# Antibody Fv variants against a fabid serine-type endopeptidase inhibitor

The target is a serine-type endopeptidase inhibitor from fabids: MSSILLGINPSTAKICPQYCTDQAGYMTCPSSGNTQLSPSCNCCLAPAGCTLYRADGTSICTGT

Starting Fv, with heavy chain (HC) and light chain (LC) each numbered sequentially: VH: QVQLVQSGAEVKKPGASVKVSCKASGYTSTNEWINWVRQAPRQGLEWMGMIRPKNGTTRYAQKFKDRVTMTRDTSTSTVYMELSSLRSEDTAVYYCARLDTSDDEPRLLYWGQGTLVTVSS VL: DIVMTQTPLSLSVTPGQPASISCRSSESLLDSDGRNFLYWYLHKPGQPPQLLIYLASNRESGVPDRFSGSGSGTDFTLKISRVEAEDVGVYYCMQLLQYPYTFGGGTKVEIK

Predicted starting complex, target first:
């Protein structure tokens, strides 16, 4: 009985703040390769594996 | 140093429009979102919406979406908030405020001095 | 919309005494990283609002250390350990978690 309860924790929806950073210039995702995409508004909103970059190409964060 | 300088006070009649400007100085970025917040007499602060000067993208609070228009002029680092169909309850001080996202710590840090708009018959 | 409720509506404080202001939100202000998108402002007549506390507990640069913020989720507090004459004004909490951004109704702090 107790082992069933321990094994069942469905993932919860990600809760992200609704603001847009002034830092991100573009984003890349594993699915896009080197193609520069419009960036998500912030790090929390970036899809898993996608990386936000400043316009100069420095990374900001990778979505989780 | 970032400064936001707003246009001067205005007196309007009901039914008119007002257009308030907010000019950024001391820094030349156009990426920062500029927010508009107002305060009517004896009332609290009320967020109206925001604009990103770089591309003119806007988001309006639902209460104002049918009457507010925000625009920008990147050559002068100026944004505008226009409120139409004015009523006496639109009498307020209107502030612009810049969203600062440095260090992934978002906050409305830099505010204009405010613009009093008086709507009277 | 997230409703922000402040108590009390006003405080009359003897100089040098502590003050405490409560803010409650109708929804949790936590994001998935455990940050609270709650902010405290002081608004003095004739001046723009001044940011005091960001992300619930961080003092903005230049704000005296007599100001502190605490709380999480839906229940937040601003404390002033020793109220000074310059602290007179209306204090607002504000949330930045979701659009529209919303403010509390304000707490007027006066010196008696």
């Amino acid at each position: 009985m107790s082992s069933i309860l321990l094994g069942i924790n469905p993932s919860t929806a990600k809760i992200c703040p609704q603001y847009c950073t002034d830092q991100a210039g573009y984003m890349t995702c594993p699915s896009s390769g080197n193609t520069q995409l419009s960036p998500s508004c912030n790090c929390c909103l970036a899809p898993a594996g996608c990386t936000l970059y400043r316009a100069d190409g420095t990374s900001i964060c990778t979505g989780t | 140093q970032v400064q936001l300088v707003q246009s001067g006070a205005e007196v309007k009649k009901p039914g008119a429009s007002v257009k308030v400007s907010c000019k950024a100085s001391g820094y030349t970025s156009t990426n920062e979102w500029i927010n508009w917040v107002r305060q009517a007499p004896r009332q609290g602060l009320e967020w109206m919406g925001m604009i990103r000067p770089k591309n003119g993208t806007t988001r309006y609070a639902q209460k104002f979406k049918d009457r507010v228009t925000m625009t920008r002029d990147t050559s002068t680092s100026t944004v505008y908030m226009e409120l139409s169909s004015l009523r006496s309850e639109d009498t307020a001080v209107y502030y612009c405020a810049r969203l600062d996202t440095s260090d992934d710590e978002p906050r409305l840090l830099y505010w204009g001095q405010g613009t009093l708009v008086t709507v009277s018959s | 919309d997230i409703v922000m409720t402040q108590t009390p509506l006003s405080l009359s404080v003897t100089p040098g005494q502590p003050a405490s202001i409560s803010c409650r939100s109708s929804e949790s202000l936590l994001d998935s990283d455990g940050r609270n998108f709650l902010y405290w402002y002081l608004h003095k007549p004739g001046q723009p609002p001044q940011l005091l506390i960001y992300l619930a507990s961080n003092r903005e640069s230049g704000v005296p250390d007599r100001f502190s913020g605490s709380g999480s989720g839906t229940d937040f507090t601003l404390k002033i350990s020793r109220v000074e004459a310059e602290d007179v004004g209306v204090y607002y909490c504000m949330q930045l978690l979701q659009y529209p951004y919303t403010f509390g109704g304000g707490t007027k702090v006066e010196i008696k």

All structures and binding effects described here are computational predictions, and none is an experimental measurement.

(1) Binding after HC L99I is predicted to be about the same as for the starting design, which remains the baseline. In CDR-H3, leucine only grazes target Y19 and C20, and isoleucine grazes Y19 alone. Moving the branch in this hydrophobic side chain alters little contact.

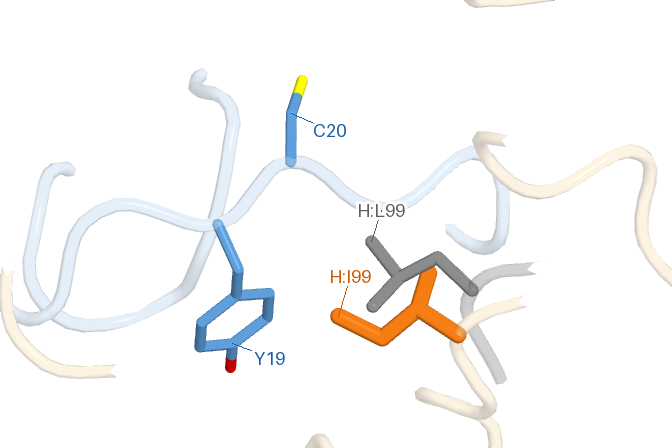
HC L99I beside target Y19 and C20, with the old side chain gray, the new one orange and target residues blue. In every panel, a dashed line is a polar contact in that particular model; a bond that most other predictions lack is treated as absent in the text.

(2) In the presence of HC W33L, HC T101A and LC S32T, predicted binding appears unaffected, and the baseline stands. HC L33 still packs against target C20, and LC T32 preserves the contacts with target K14 and I15. HC A101 gives up hydrogen bonds to target T21 and D22 and most of its packing, while LC Y101 loses its bond to target Q18. These losses may be cheap or offset elsewhere in the combination.

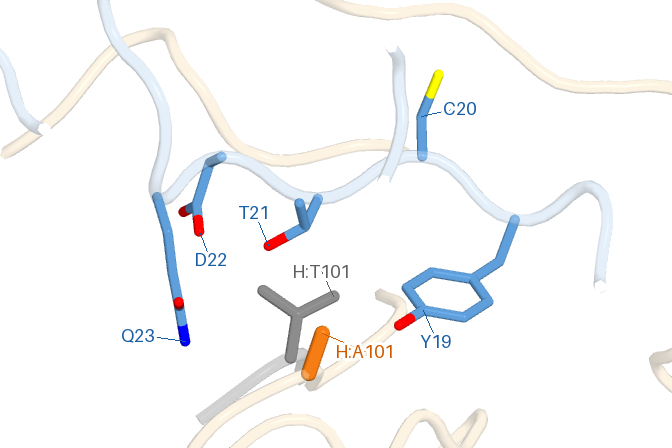
HC T101A with target Y19 through Q23.

(3) If LC Y99T is introduced, the prediction is impaired binding, and the mutation is dropped. The CDR-L3 tyrosine packs against target Q18 and forms hydrogen bonds with it, whereas threonine scarcely reaches it. LC L97 and Q98 also lose contacts with that residue. New contacts form with target Y19 and C44, but apparently do not make up for the looser hold on Q18.

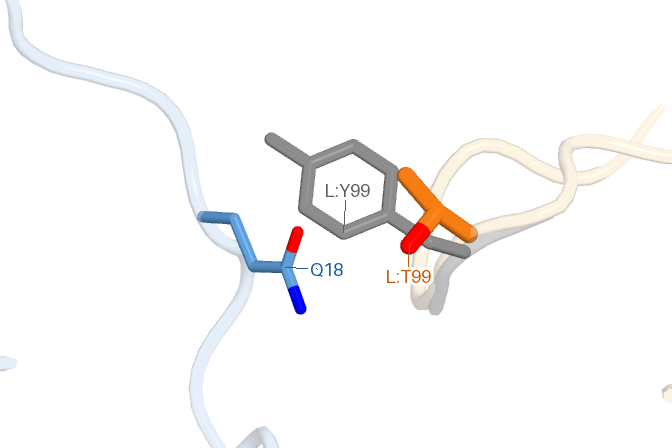
LC Y99T near target Q18, with the old binder superimposed on the new pose.

(4) Modelled binding after LC Y101F is essentially the same, so tyrosine stays. Removing the hydroxyl eliminates a hydrogen bond to the target Q18 backbone and leaves this CDR-L3 position without a stable contact. That particular bond seems dispensable.

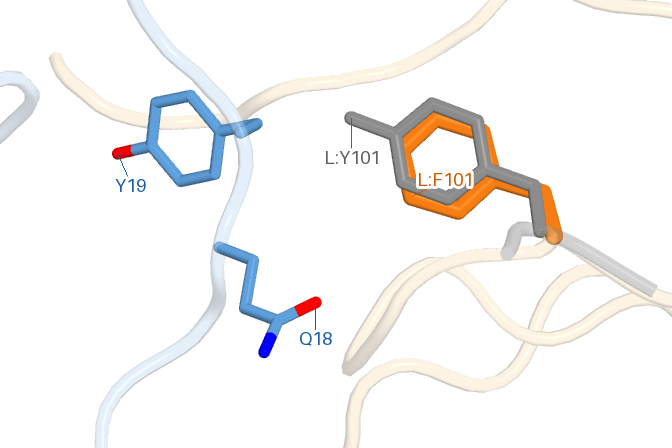
LC Y101F with target Q18 and Y19.

(5) With LC D31Y, F37Y and Y101R together, predicted binding appears greatly diminished, and none is kept. In the baseline, LC D31 and F37 of CDR-L1 pack against target P17, and LC Y101 bonds to the target Q18 backbone. The candidate cannot be placed reliably on the target. Larger side chains may crowd target P17, but no single mutation can be blamed.

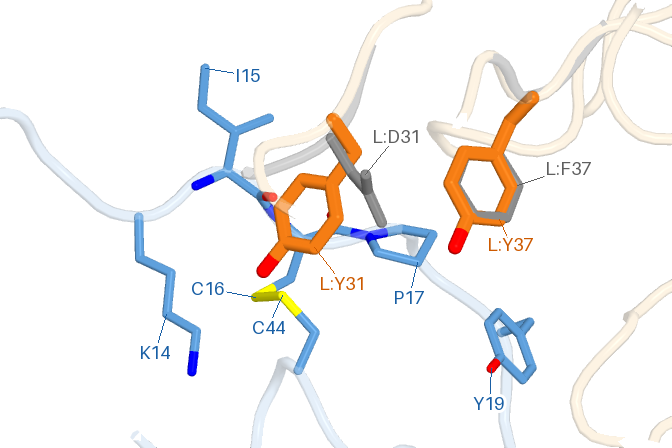
LC D31Y and F37Y overlaid on the baseline pose, with target K14 through P17, Y19 and C44.

(6) If HC P106M is introduced, binding is expected to weaken, so proline is retained. This CDR-H3 residue rests against target Y19. Proline restricts the backbone and may hold the loop in a shape that flexible methionine does not, although the candidate's pose is too uncertain to confirm this.

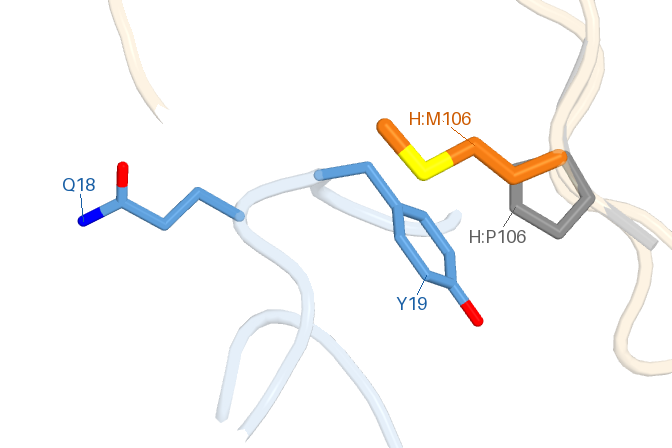
HC P106M overlaid on the baseline pose, near target Q18 and Y19.

(7) Binding after LC E60D is computed to be about the same, leaving the baseline in place. The mutation shortens a CDR-L2 side chain while keeping its charge, and neither form makes a lasting contact with the target.

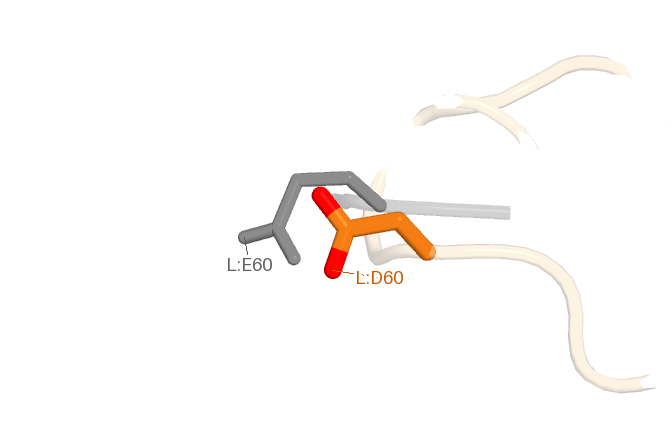
LC E60D, with no target residue close enough to be drawn.

(8) In the presence of LC D33R, predicted binding appears enhanced, and this candidate becomes the baseline. The CDR-L1 aspartate has no consistent partner, whereas arginine packs against target C43 and C44 in a helix. LC D31 also gains contact with target C44, though LC Q98 and Y101 lose theirs with target Q18. No salt bridge appears, so the benefit plausibly comes from arginine's longer reach.

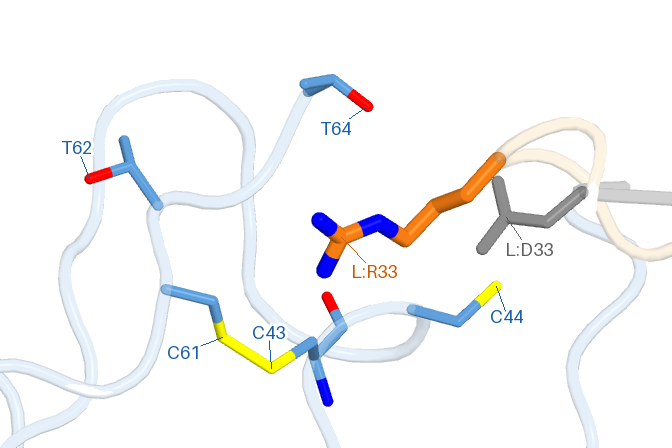
LC D33R with target C43, C44, C61, T62 and T64.

(9) If LC L97M is introduced, the predicted result is improved binding, and the mutation is carried forward. Leucine at this CDR-L3 position packs only against target P17. Methionine extends across target I15, C16 and P17, and its backbone bonds to that of target Q18. LC Y101 also regains its hydrogen bond. The longer, unbranched side chain probably follows this target loop more closely.

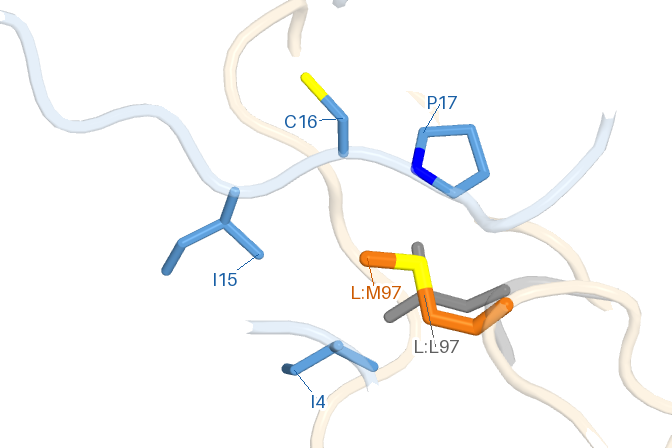
LC L97M with target I4, I15, C16 and P17.

(10) Binding after LC L30V is predicted to be unchanged, and leucine stays. Both residues merely brush target I15 from CDR-L1, so the smaller side chain has little packing to lose.

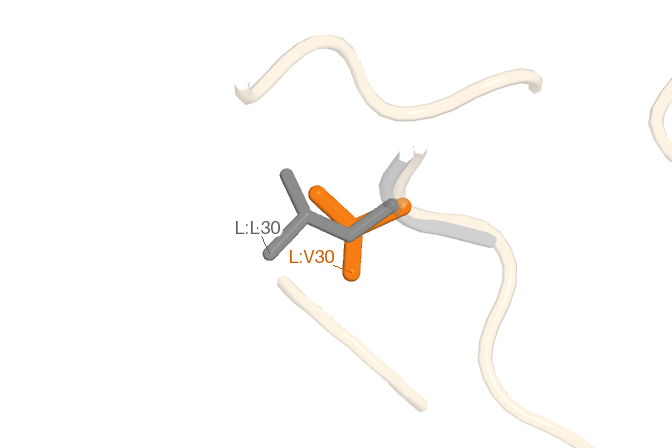
LC L30V, with no target residue within drawing distance.

(11) With HC W33D, HC E105I and LC M97L, modelled binding appears enhanced, and all three enter the baseline. In CDR-H1, HC D33 loses the hydrogen bond that tryptophan makes to the target C20 backbone. Meanwhile HC R52 gains packing against target C20 and a bond to the Q18 backbone, and HC L99 settles against target Y19. HC position 105 has no stable contact in either form. LC position 97 reverts to leucine and packs against target P17 alone, while LC Y99 and Y101 lose bonds to the target Q18 backbone. Removing the bulky tryptophan may let its neighbours approach, but the contributions cannot be separated.

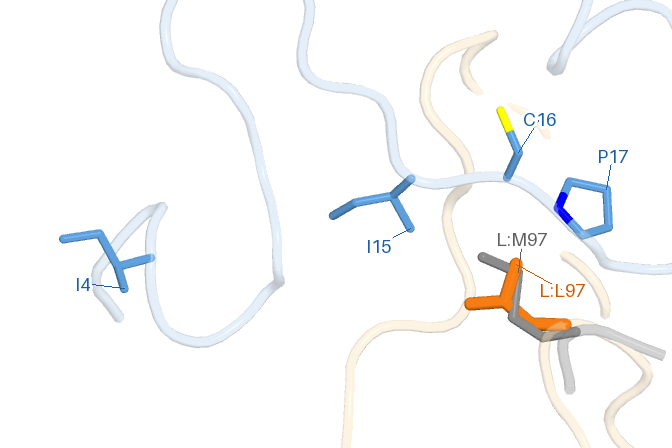
LC M97L with target I4, I15, C16 and P17.

(12) If HC R59K is introduced, no change in binding is expected, and the baseline holds. The CDR-H2 arginine only skims target Q18. Lysine keeps the positive charge and loses this marginal contact at no evident cost.

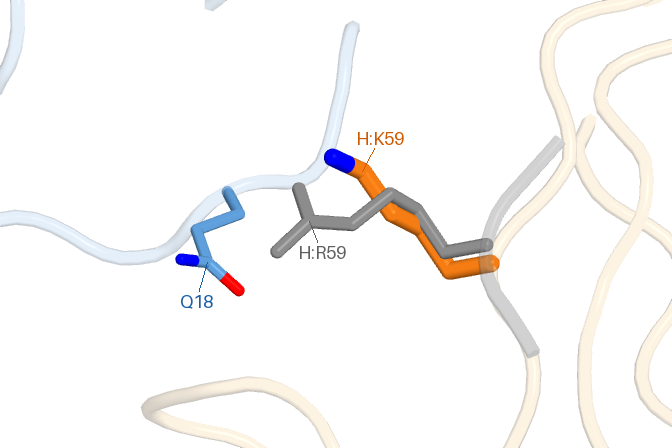
HC R59K near target Q18.

(13) Binding after HC T101N is predicted to be weaker, and the mutation is set aside. Asparagine still packs against target Y19 and T21 and keeps one hydrogen bond to T21, but loses the other and the bond to the target D22 backbone. HC R52, D103 and D104 each lose a hydrogen bond as well. The larger amide may fit poorly here and shift the surrounding loops.

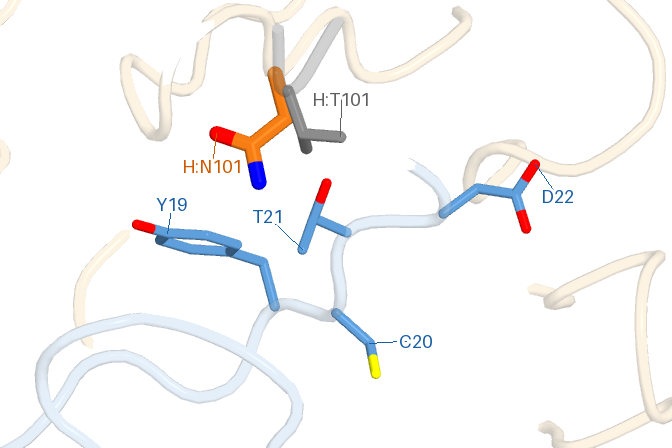
HC T101N with target Y19 through D22.

(14) In the presence of HC N31F, computed binding appears unaffected, so asparagine remains. Either residue makes only glancing contact with target D22 from CDR-H1, and the aromatic ring finds no additional surface to cover.

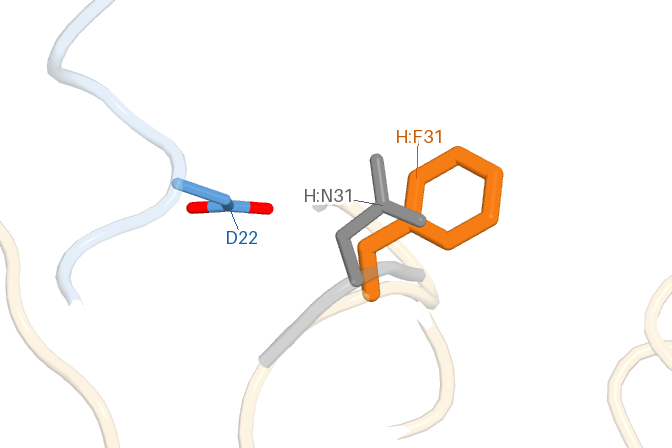
HC N31F near target D22.

(15) If HC S102H is introduced, the prediction is no change in binding, and serine is kept. Histidine packs against target Q23, which serine hardly reaches, but this added CDR-H3 contact brings no discernible benefit.

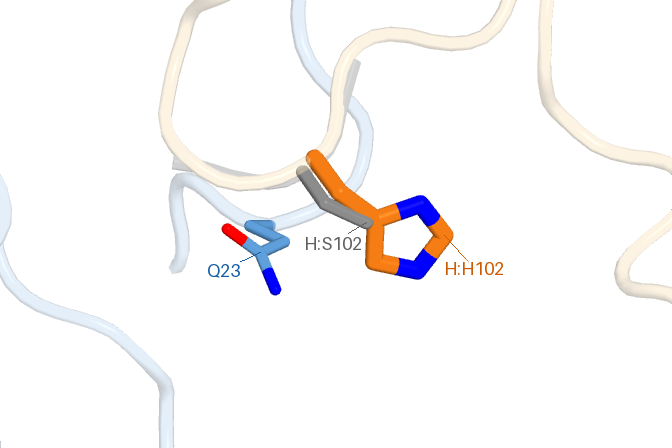
HC S102H near target Q23.

(16) Binding after HC T101A alone is predicted to be stronger, giving a new baseline. Alanine keeps the packing against target Y19 and T21 and the hydrogen bond from its own backbone to T21, while the hydroxyl's bonds disappear. LC L97 gains contact with target I15, but HC D104 and LC Y99 lose contacts. These changes do not readily explain the gain, though the contrast with asparagine suggests that small size suits this site. Candidate 2 includes the same mutation without benefit, with different partners and an earlier baseline.

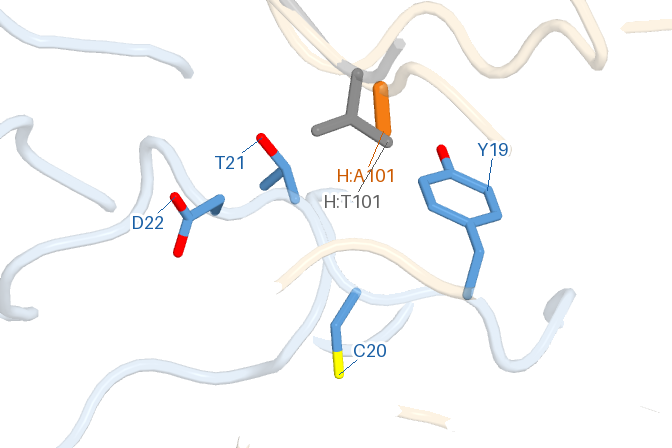
HC T101A with target Y19 through D22.

(17) With HC D103I, predicted binding appears sharply diminished, and aspartate is retained. This CDR-H3 residue forms a salt bridge with target R54 and bonds through its backbone to target Q23. Isoleucine loses both interactions, although HC D104 regains a bond to target Y19. Removing the charge partner of R54 is the likely cause.

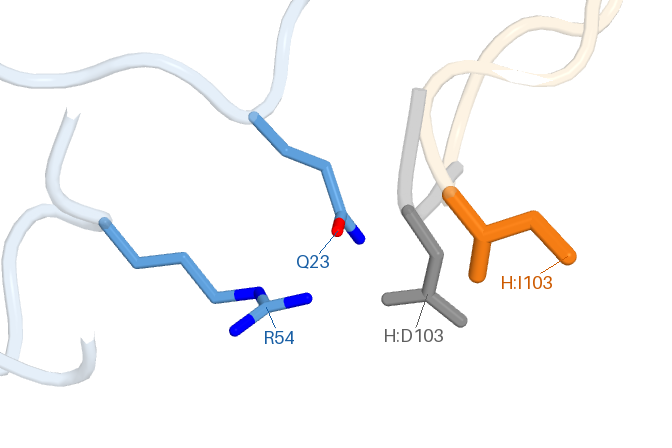
HC D103I with target Q23 and R54.

(18) If HC L99V is introduced, binding is expected to stay about the same, and the baseline is unchanged. The shorter valine no longer packs against target Y19. New hydrogen bonds from HC E32 to target D22 and from HC D104 to target Y19 may compensate.

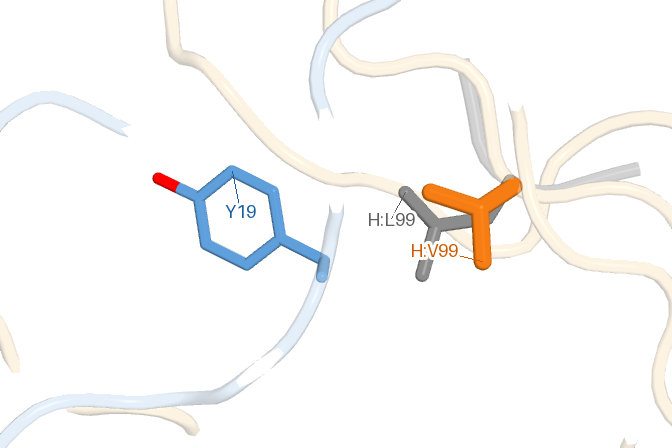
HC L99V near target Y19.

Candidate 16 is the best design overall, with a confidently modelled interface and far better predicted binding than the start. It carries HC W33D, T101A and E105I together with LC D33R.

Its sequence is: VH: QVQLVQSGAEVKKPGASVKVSCKASGYTSTNEDINWVRQAPRQGLEWMGMIRPKNGTTRYAQKFKDRVTMTRDTSTSTVYMELSSLRSEDTAVYYCARLDASDDIPRLLYWGQGTLVTVSS VL: DIVMTQTPLSLSVTPGQPASISCRSSESLLDSRGRNFLYWYLHKPGQPPQLLIYLASNRESGVPDRFSGSGSGTDFTLKISRVEAEDVGVYYCMQLLQYPYTFGGGTKVEIK

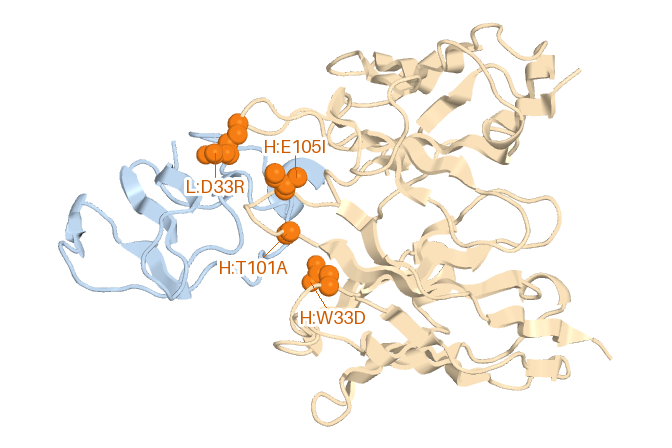
The final complex, with the target pale blue, the binder pale orange and side chains that differ from the start as orange spheres.

The predictions favor a binder that encloses the target loop from K14 to Q23 and reaches the nearby helix. On the LC, D31, F37 and L97 surround target P17, and S32 pairs with the target I15 backbone. Tyrosine is preferred to threonine at LC 99, against target Q18, and a long arginine at LC 33 reaches target C43 and C44. LC 97 suits a hydrophobic residue: methionine is favored in the one isolated comparison, although the best design has leucine.

On the HC, the predictions favor an acidic residue at 103 opposite target R54, a small residue at 101 and proline at 106 beside target Y19. HC R52 engages target Q18 and C20, while HC D33 and I105 are supported only as part of a combination. Changes to avoid are HC D103I, T101N and P106M, LC Y99T, and the joint enlargement of LC 31, 37 and 101. Conservative changes at the margins make little predicted difference, and an extra contact or hydrogen bond does not by itself mean better predicted binding.